The target is TsaB from Planctomycetota, the tRNA (adenosine(37)-N6)-threonylcarbamoyltransferase complex dimerization subunit type 1.

Target sequence: MSTRHSDPNSVTIAIETSQRTGSVALRDADGSVLEQTFLCGSRERDELLPSIDRLLERAGGTPDDIGLVVVSVGPGSFTGLRIATSTAKALAMGVGCGLIALPSAWGMAEHWYRQSSDPGPVLVASAAKGTDCWLTRLERQGKEWVESGSTGLHEVVAPDAQVRELCADAILLADDFIQEKFIESCKDRLRGTAPPIPSAAACLIAAARFERLGQLVSPEQISPLYPREPEAVSLWRARKA

Starting minibinder: MRLRSGNRLKAEPYLKAVIAFLTDDDGDEYVVATIKPRDNRYRFYVISEDGDIEEIEIENASSVEEALEKLLEELE

Folding the sequences together gives this model.
């Protein structure tokens, strides 16, 4: 059991590299937040570890001060997610910190709230193959985001009643990869659309619910959240385990 | 996890060497967590891009730099 994240002198690190624009954030013991973004993905070098090093230095801290790592686990960029989760594993094993695996939608919803004061509903869409999207519907309860619909892979180009219900009264967070026909078909249900913006600082805030509920993961358990086949296929696979 | 080109495995330490980044010829990256259990011993967890973890212990190293050098030799 990791207890370092509850140390009043500890810091929390968040990692958000699920998209092409990456960031890390550090919340110090006083609650002050530092964030470093990196816009280019050099194939020779990763900006992730240097950014964490820089934030610790700016905060006057050492690696032993890290009590909790929040990692955005996607859906998103395959390469970015693998590096982020490997780094989070290494941090937990190296300094003994706790880990939270945060789905990307929570950080994006929190960033949207910081821009707009809109408590939702928010529907975060991540493009999957073909006519599918990974959809997460979130509503704010107090200062926390909670799911208010069936999260997962959905056919969106010819949306059924379930997809249309997920859209009800929601702001759709959708980037340029989201199918135009999805937006057209559900426009009458949506309050509007806006781009999803990843932010490690927003992940720090969104993770508070996960931390309060004790939803920590071990280094061995953390892995990217990949879009999956419908739940029936996932249940069949789980029975074989 | 061994580089096969003219350049050996490149190790870049961060966070006071608690973490190291390893890169091979193809640009594949591995993350290494470093633990010093006692005196001249170092424990490394080598994490592949697939998330696989391999534990390697290096003995008789007087510094983390020496331990990393020996680690790279073990990975050859």
């Amino acid at each position: 059991m990791s207890t370092r994240h509850s140390d009043p002198n500890s810091v929390t690190i968040a990692i958000e590299t699920s998209q092409r624009t990456g960031s890390v954030a550090l919340r110090d013991a006083d609650g002050s937040v530092l964030e470093q973004t990196f816009l280019c993905g050099s194939r020779e070098r990763d900006e992730l570890l240097p950014s964490i090093d820089r934030l610790l230095e700016r905060a006057g801290g050492t690696p032993d001060d890290i009590g909790l790592v929040v990692v955005s686990v996607g859906p998103g960029s395959f390469t970015g997610l693998r590096i982020a989760t490997s780094t989070a594993k290494a941090l937990a094993m190296g300094v003994g910190c706790g880990l939270i695996a945060l789905p990307s939608a929570w950080g994006m919803a929190e960033h949207w709230y910081r821009q707009s004061s809109d408590p939702g509903p928010v529907l975060v869409a991540s493009a999957a193959k073909g006519t599918d999207c990974w959809l997460t519907r979130l509503e704010r309860q107090g200062k926390e985001w909670v799911e208010s619909g069936s999260t997962g892979l959905h056919e969106v180009v010819a949306p059924d009643a379930q997809v249309r219900e997920l859209c009800a009264d929601a702001i759709l967070l959708a980037d340029d990869f989201i199918q135009e026909k999805f937006i057209e078909s559900c426009k009458d249900r949506l309050r509007g659309t806006a781009p999803p913006i990843p932010s490690a600082a927003a992940c720090l805030i969104a993770a508070a619910r996960f931390e309060r509920l004790g939803q920590l993961v071990s280094p061995e358990q953390i892995s990217p959240l990949y879009p999956r086949e419908p739940e029936a296929v996932s249940l069949w696979r789980a029975r074989k385990a | 996890m061994r580089l096969r080109s003219g350049n050996r495995l490149k190790a870049e330490p961060y966070l006071k060497a608690v973490i190291a980044f390893l890169t091979d010829d193809d640009g594949d990256e591995y993350v290494v967590a470093t633990i010093k259990p006692r005196d001249n011993r170092y424990r490394f967890y080598v994490i592949s891009e697939d998330g696989d973890i391999e534990e390697i212990e290096i003995e008789n190293a007087s510094s983390v730099e020496e331990a990393l050098e020996k680690l790279l030799e073990e990975l050859e």

All structures and binding outcomes here are computational predictions, not measurements.

## Round 1: E29R

What E29R does to predicted binding is strengthen it. On binder strand 3, E29 only grazes the target's R45 and I83. R29 forms a salt bridge with target D46 and packs against R43 and I83, although it brings a like charge near R43. Binder E49 also gains a salt bridge to R43 and packing against target R82. Removing an acid near D46 and filling more of the space by I83 are plausible reasons for the gain. This variant becomes the parent, the best design so far and the base for further swaps.

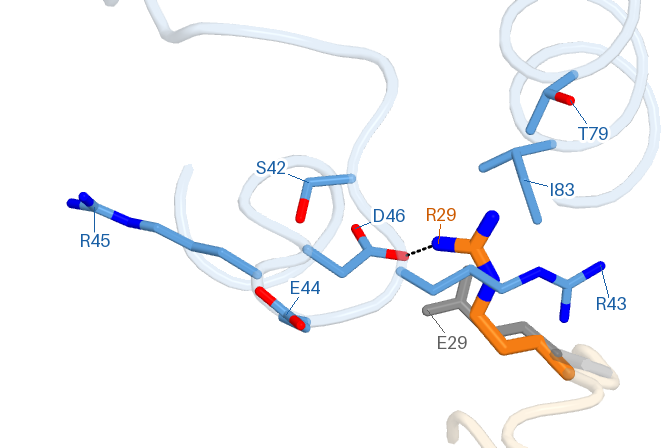
E29R near target R43, R45, D46 and I83, with the old side chain gray, the new one orange and target residues blue. Only one of the repeated predictions is pictured each time, with dashes for its possible hydrogen bonds; the text follows the consensus of the predictions, so the two can differ.

## Round 2: E57V

In silico, E57V should not appreciably alter affinity for the target. Neither side chain at this strand 5 position makes lasting contact with TsaB. Binder R29 loses both its bridge to target D46 and its closeness to R43, and binder A33 loses its packing on target M93, with little net effect. The parent stays.

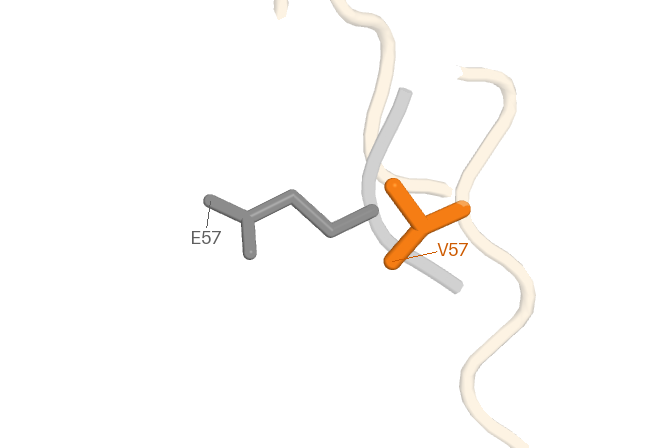
E57V, with no target residue near enough to draw.

## Round 3: F21L+A33G+I56V

With the parent as the baseline, F21L+A33G+I56V keeps predicted affinity about level. On strand 2, L21 packs against target D46 and L49 as F21 does. On strand 3, A33G removes a methyl group that rests on target A90 and M93, leaving only a brush with A90. Binder position 56 is off the interface either way. Small gains and losses elsewhere may cancel, and the parent is unchanged.

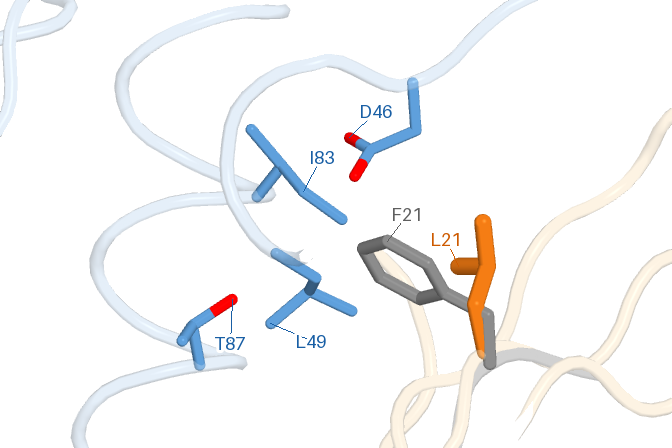
F21L beside target D46, L49, I83 and T87.

## Round 4: K16W+F21I+I47N+G51E

Per the model, K16W+F21I+I47N+G51E probably impairs recognition of the target severely. The variant has no reliable docking position, so only the old contacts offer clues. Binder I47, on strand 4, packs against target S86, K89 and A90, and a polar asparagine may serve that spot poorly. G51E adds bulk close to the same helix, F21I reshapes a packing residue, and K16W puts a large ring in a loop near target P63. No swap can be singled out, and all are dropped.

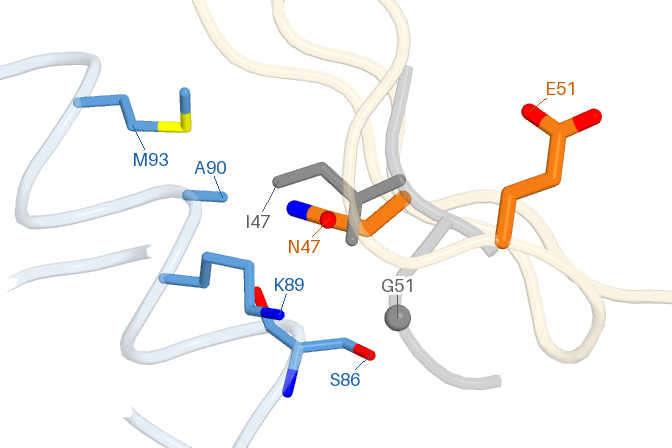
I47N+G51E laid onto the parent's pose, near target S86, K89, A90 and M93.

## Round 5: F21L+T34I+I35Q+S62E

The computed effect of F21L+T34I+I35Q+S62E is to strengthen binding. On strand 3, I35 only skims target M93 and G94, whereas Q35 hydrogen-bonds to the M93 backbone. L21 keeps the packing on target D46 but gives up L49. Binder position 34 stays marginal to target G94, position 62 stays out of contact, and binder E49 loses its bridge to target R43. The new hydrogen bond may help, but the swaps share the credit. All four enter the parent.

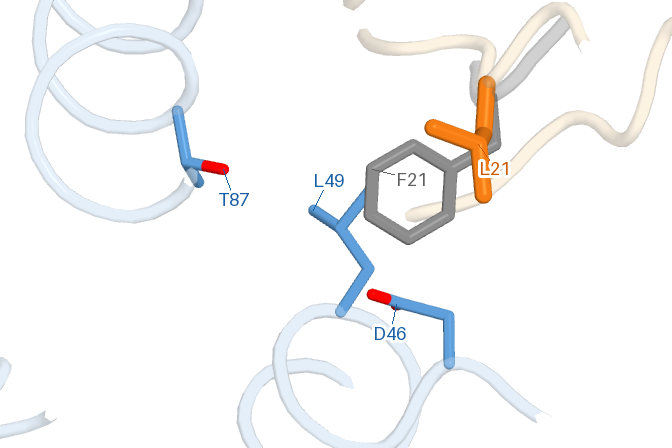
F21L with target D46, L49 and T87.

## Round 6: Y14K+I19M+L21K+I34V

In silico, Y14K+I19M+L21K+I34V should lower affinity sharply. No dependable complex emerges. In the parent, Y14 on strand 1 covers target L49, P50 and D53, while I19 on strand 2 sits against L49, A90 and L91. Lysines at binder positions 14 and 21 bring charge to the margins of this greasy patch, and methionine replaces a rigid, branched side chain with a flexible one. Any of these could hurt, while I34V alters only a glancing contact. The parent stands.

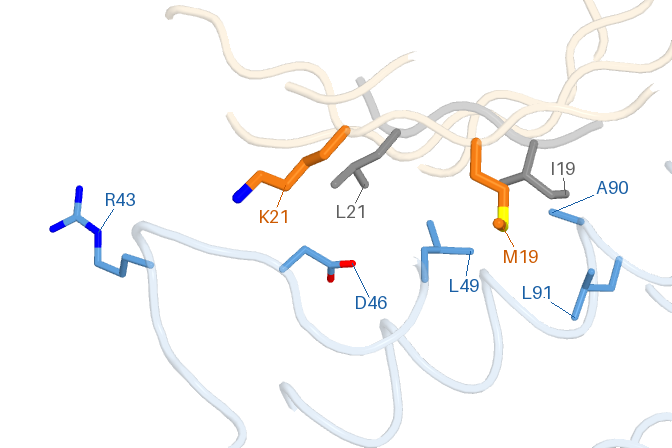
I19M+L21K laid onto the parent's pose, near target R43, D46, L49, A90 and L91.

## Round 7: Y14W+S48A+E49K+I53M

Against the parent, Y14W+S48A+E49K+I53M lowers predicted affinity by a wide margin. The binder shifts on the target. W14 still covers target L49 and P50 but no longer D53, and M53 keeps the contact with target M93. On strand 4, A48 lacks the backbone hydrogen bond that S48 makes to target S86. The loop residue K49 packs against target R82, placing like charges together. Binder D50 loses its salt bridge to R82, and binder L15 loses its backbone hydrogen bond to D53. These scattered polar losses may add up. Nothing carries forward.

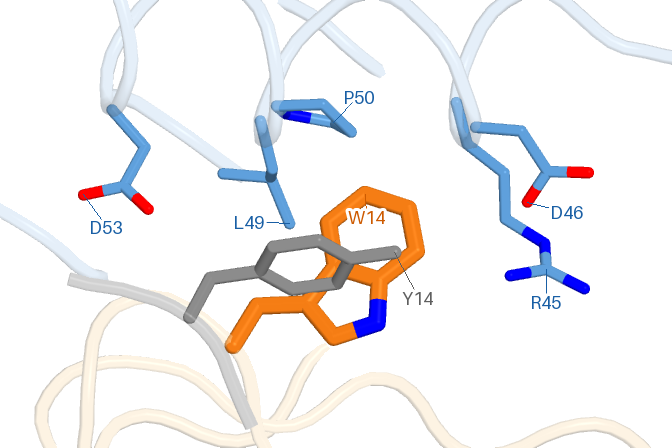
Y14W near target R45, D46, L49, P50 and D53.

## Round 8: Y14W+K16F+R29H+E49Y

Per the model, Y14W+K16F+R29H+E49Y probably does severe harm to recognition. The binder finds no convincing placement. Y14W enlarges the ring over target L49 and P50, and K16F puts a ring by target P63. R29H removes the arginine paired with target D46, and E49Y removes an acid near target R82. Y14W also appears in round 7, but never alone, so its role is unresolved. The parent is kept.

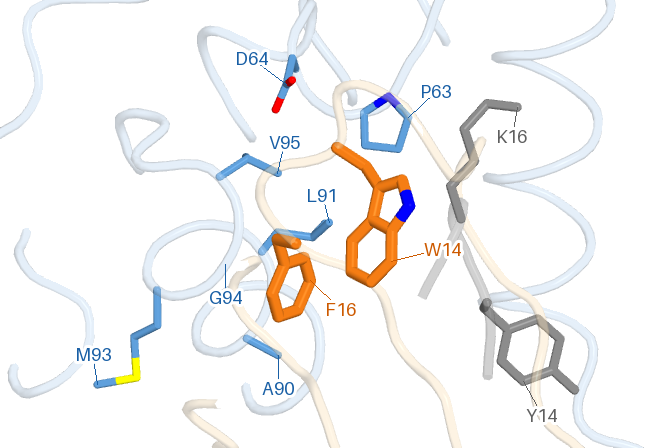
Y14W+K16F laid onto the parent's pose, with target P63, A90, L91, M93, G94 and V95.

## Round 9: L15F+K16H+E49P

What L15F+K16H+E49P does to modelled binding is weaken it greatly. The loop residue L15 packs against target I52, D53 and P63 and hydrogen-bonds to D53 through its backbone. F15 reaches further, adding L49, L56 and L91, but loses that bond. H16 largely gives up the contact K16 makes with P63, and P49 touches target W236 instead of lying near R82 and S86. Proline may also distort its loop. Broader packing at one position evidently does not ensure a better prediction, and the swaps are discarded.

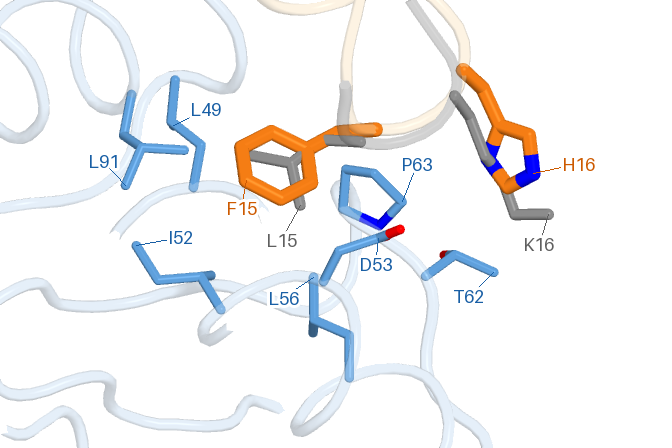
L15F+K16H among target L49, I52, D53, L56, P63 and L91.

## Round 10: L15M+R29F+Q35V

In silico, L15M+R29F+Q35V should raise affinity. M15 keeps the backbone hydrogen bond to target D53 and the packing on I52 and P63, and extends to L56 and L91. Its flexible chain may suit this hydrophobic pocket. F29 trades the salt bridge with target D46 for packing against R45, R82 and I83, plausible partners because an aromatic ring can lie along arginine side chains. Binder L21 also picks up R45. V35 gives up the hydrogen bond to target M93, so neither that bond nor the bridge is indispensable. The three swaps, whose effects cannot be separated, form the new parent.

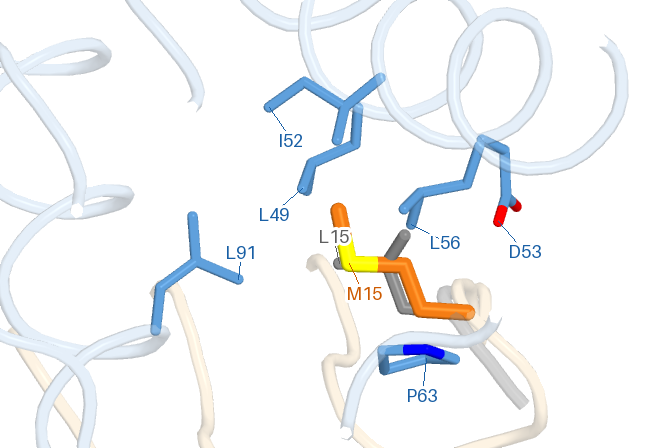
L15M among target L49, I52, D53, L56, P63 and L91.

## Round 11: M15E

Relative to the parent, M15E lowers computed affinity steeply. E15 makes no stable contact, losing both the pocket and the hydrogen bond to target D53. The binder moves, Y14 leaves target L49 and P50, and V18 leaves target P63. The likely cause is that a carboxylate is costly to bury among nonpolar residues, especially beside the acidic D53. As a lone swap, this shows directly that binder position 15 matters to the prediction. M15 stays.

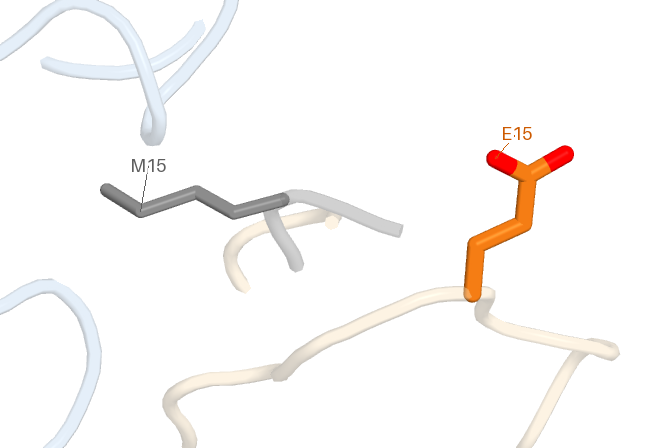
M15E with the old binder laid onto the new pose and no target residue close enough to draw.

## Round 12: M15L+I47R+S48A

Per the model, M15L+I47R+S48A probably impairs recognition drastically. No trustworthy complex forms. Leucine at binder position 15 works in earlier parents, so suspicion falls more on the other swaps. I47R puts a long, charged side chain where isoleucine fits against target S86, K89 and A90, risking crowding and repulsion from K89. S48A alters the residue whose backbone bonds to S86. The parent is retained.

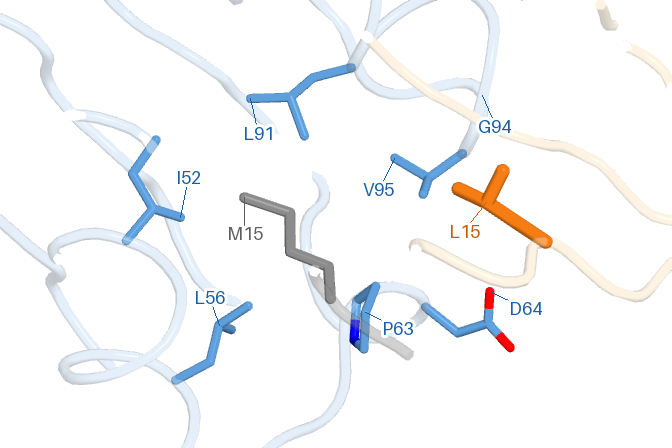
M15L laid onto the parent's pose, near target I52, L56, P63 and L91.

## Round 13: L21Y+E49K+G51A

The predicted effect of L21Y+E49K+G51A is to weaken binding. Y21 adds packing on target L49 and I83 and a hydrogen bond to T87. However, the parent's E49 holds target R82 through a salt bridge, packing and a backbone hydrogen bond, and K49 only brushes it. A51 loses the backbone hydrogen bond from G51 to target K89. Binder S48 and D50 also lose their links to target S86 and R82. Damage around this loop seems to outweigh anything tyrosine offers, and the parent holds.

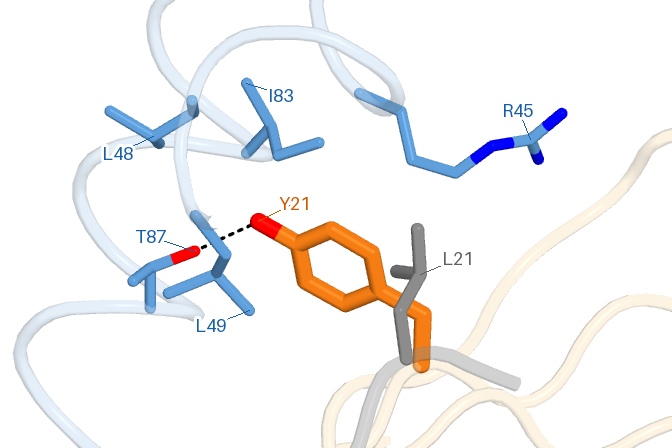
L21Y beside target R45, L48, L49, I83 and T87.

## Round 14: V35M

In silico, V35M should leave affinity essentially unchanged. Like valine, methionine only skims target M93 and G94, so its extra length appears to go unused. Binder V31 gains packing on target T87 without evident benefit. V35 is kept.

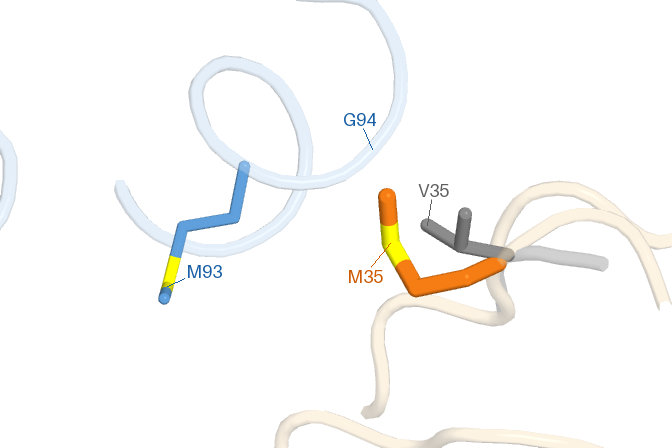
V35M near target M93 and G94.

## Round 15: D50N

With the parent as the baseline, D50N keeps predicted affinity about where it is. The loop's salt bridge from D50 to target R82 becomes a hydrogen bond from N50. A neutral partner seems sufficient, perhaps because binder E49 still supplies a negative charge next door. The parent keeps D50.

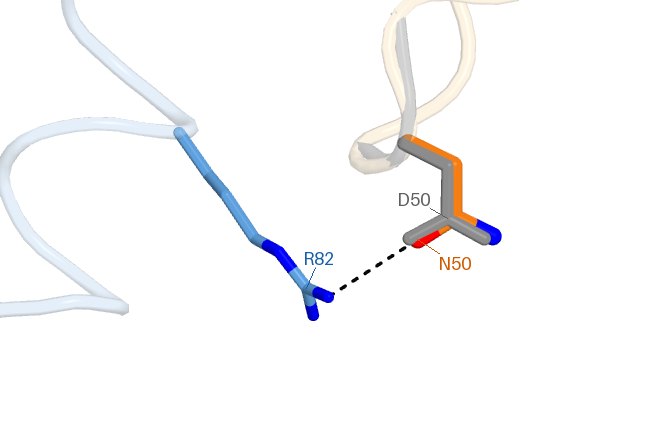
D50N beside target R82.

## Final design

The best design is the round 10 variant, which differs from the start by L15M+F21L+E29F+T34I+I35V+S62E. It is predicted to bind far better than the starting minibinder, and its interface is modelled with confidence.

Final sequence: MRLRSGNRLKAEPYMKAVIALLTDDDGDFYVVAIVKPRDNRYRFYVISEDGDIEEIEIENAESVEEALEKLLEELE

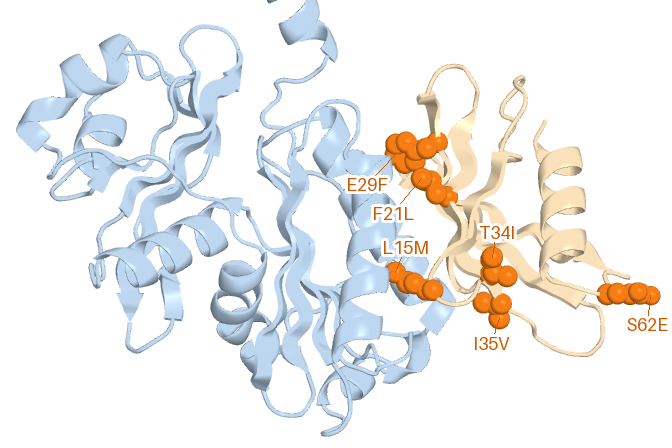
The final complex, with the target pale blue, the binder pale orange and the side chains changed from the start as orange spheres.

## What TsaB wants from a binder

The predictions favor a binder that lays nonpolar side chains across the target's helices. The clearest requirement is at binder position 15, where methionine or leucine packs by target I52 and P63 while the backbone bonds to D53. Glutamate there is strongly disfavored. Binder Y14, V18 and I19 extend this patch over target L49, P50, P63, A90, L91 and G94, and V31, A33, Y45, I47 and I53 cover the helical face from target S86 to M93.

At binder position 29, the predictions prefer arginine to glutamate, and the best design uses phenylalanine against target R45, R82 and I83. They also favor an intact stretch from binder S48 to G51, with backbone bonds to target S86, R82 and K89, an acid at position 49, and aspartate or asparagine at 50. Binder positions 35 and 57 look tolerant.

Swaps to avoid, though seen only in combinations, include polar or charged residues at binder position 47, lysine or proline at 49, and replacements for Y14, S48 or G51. Extra packing is not predicted to pay when the backbone hydrogen bonds are lost along the way.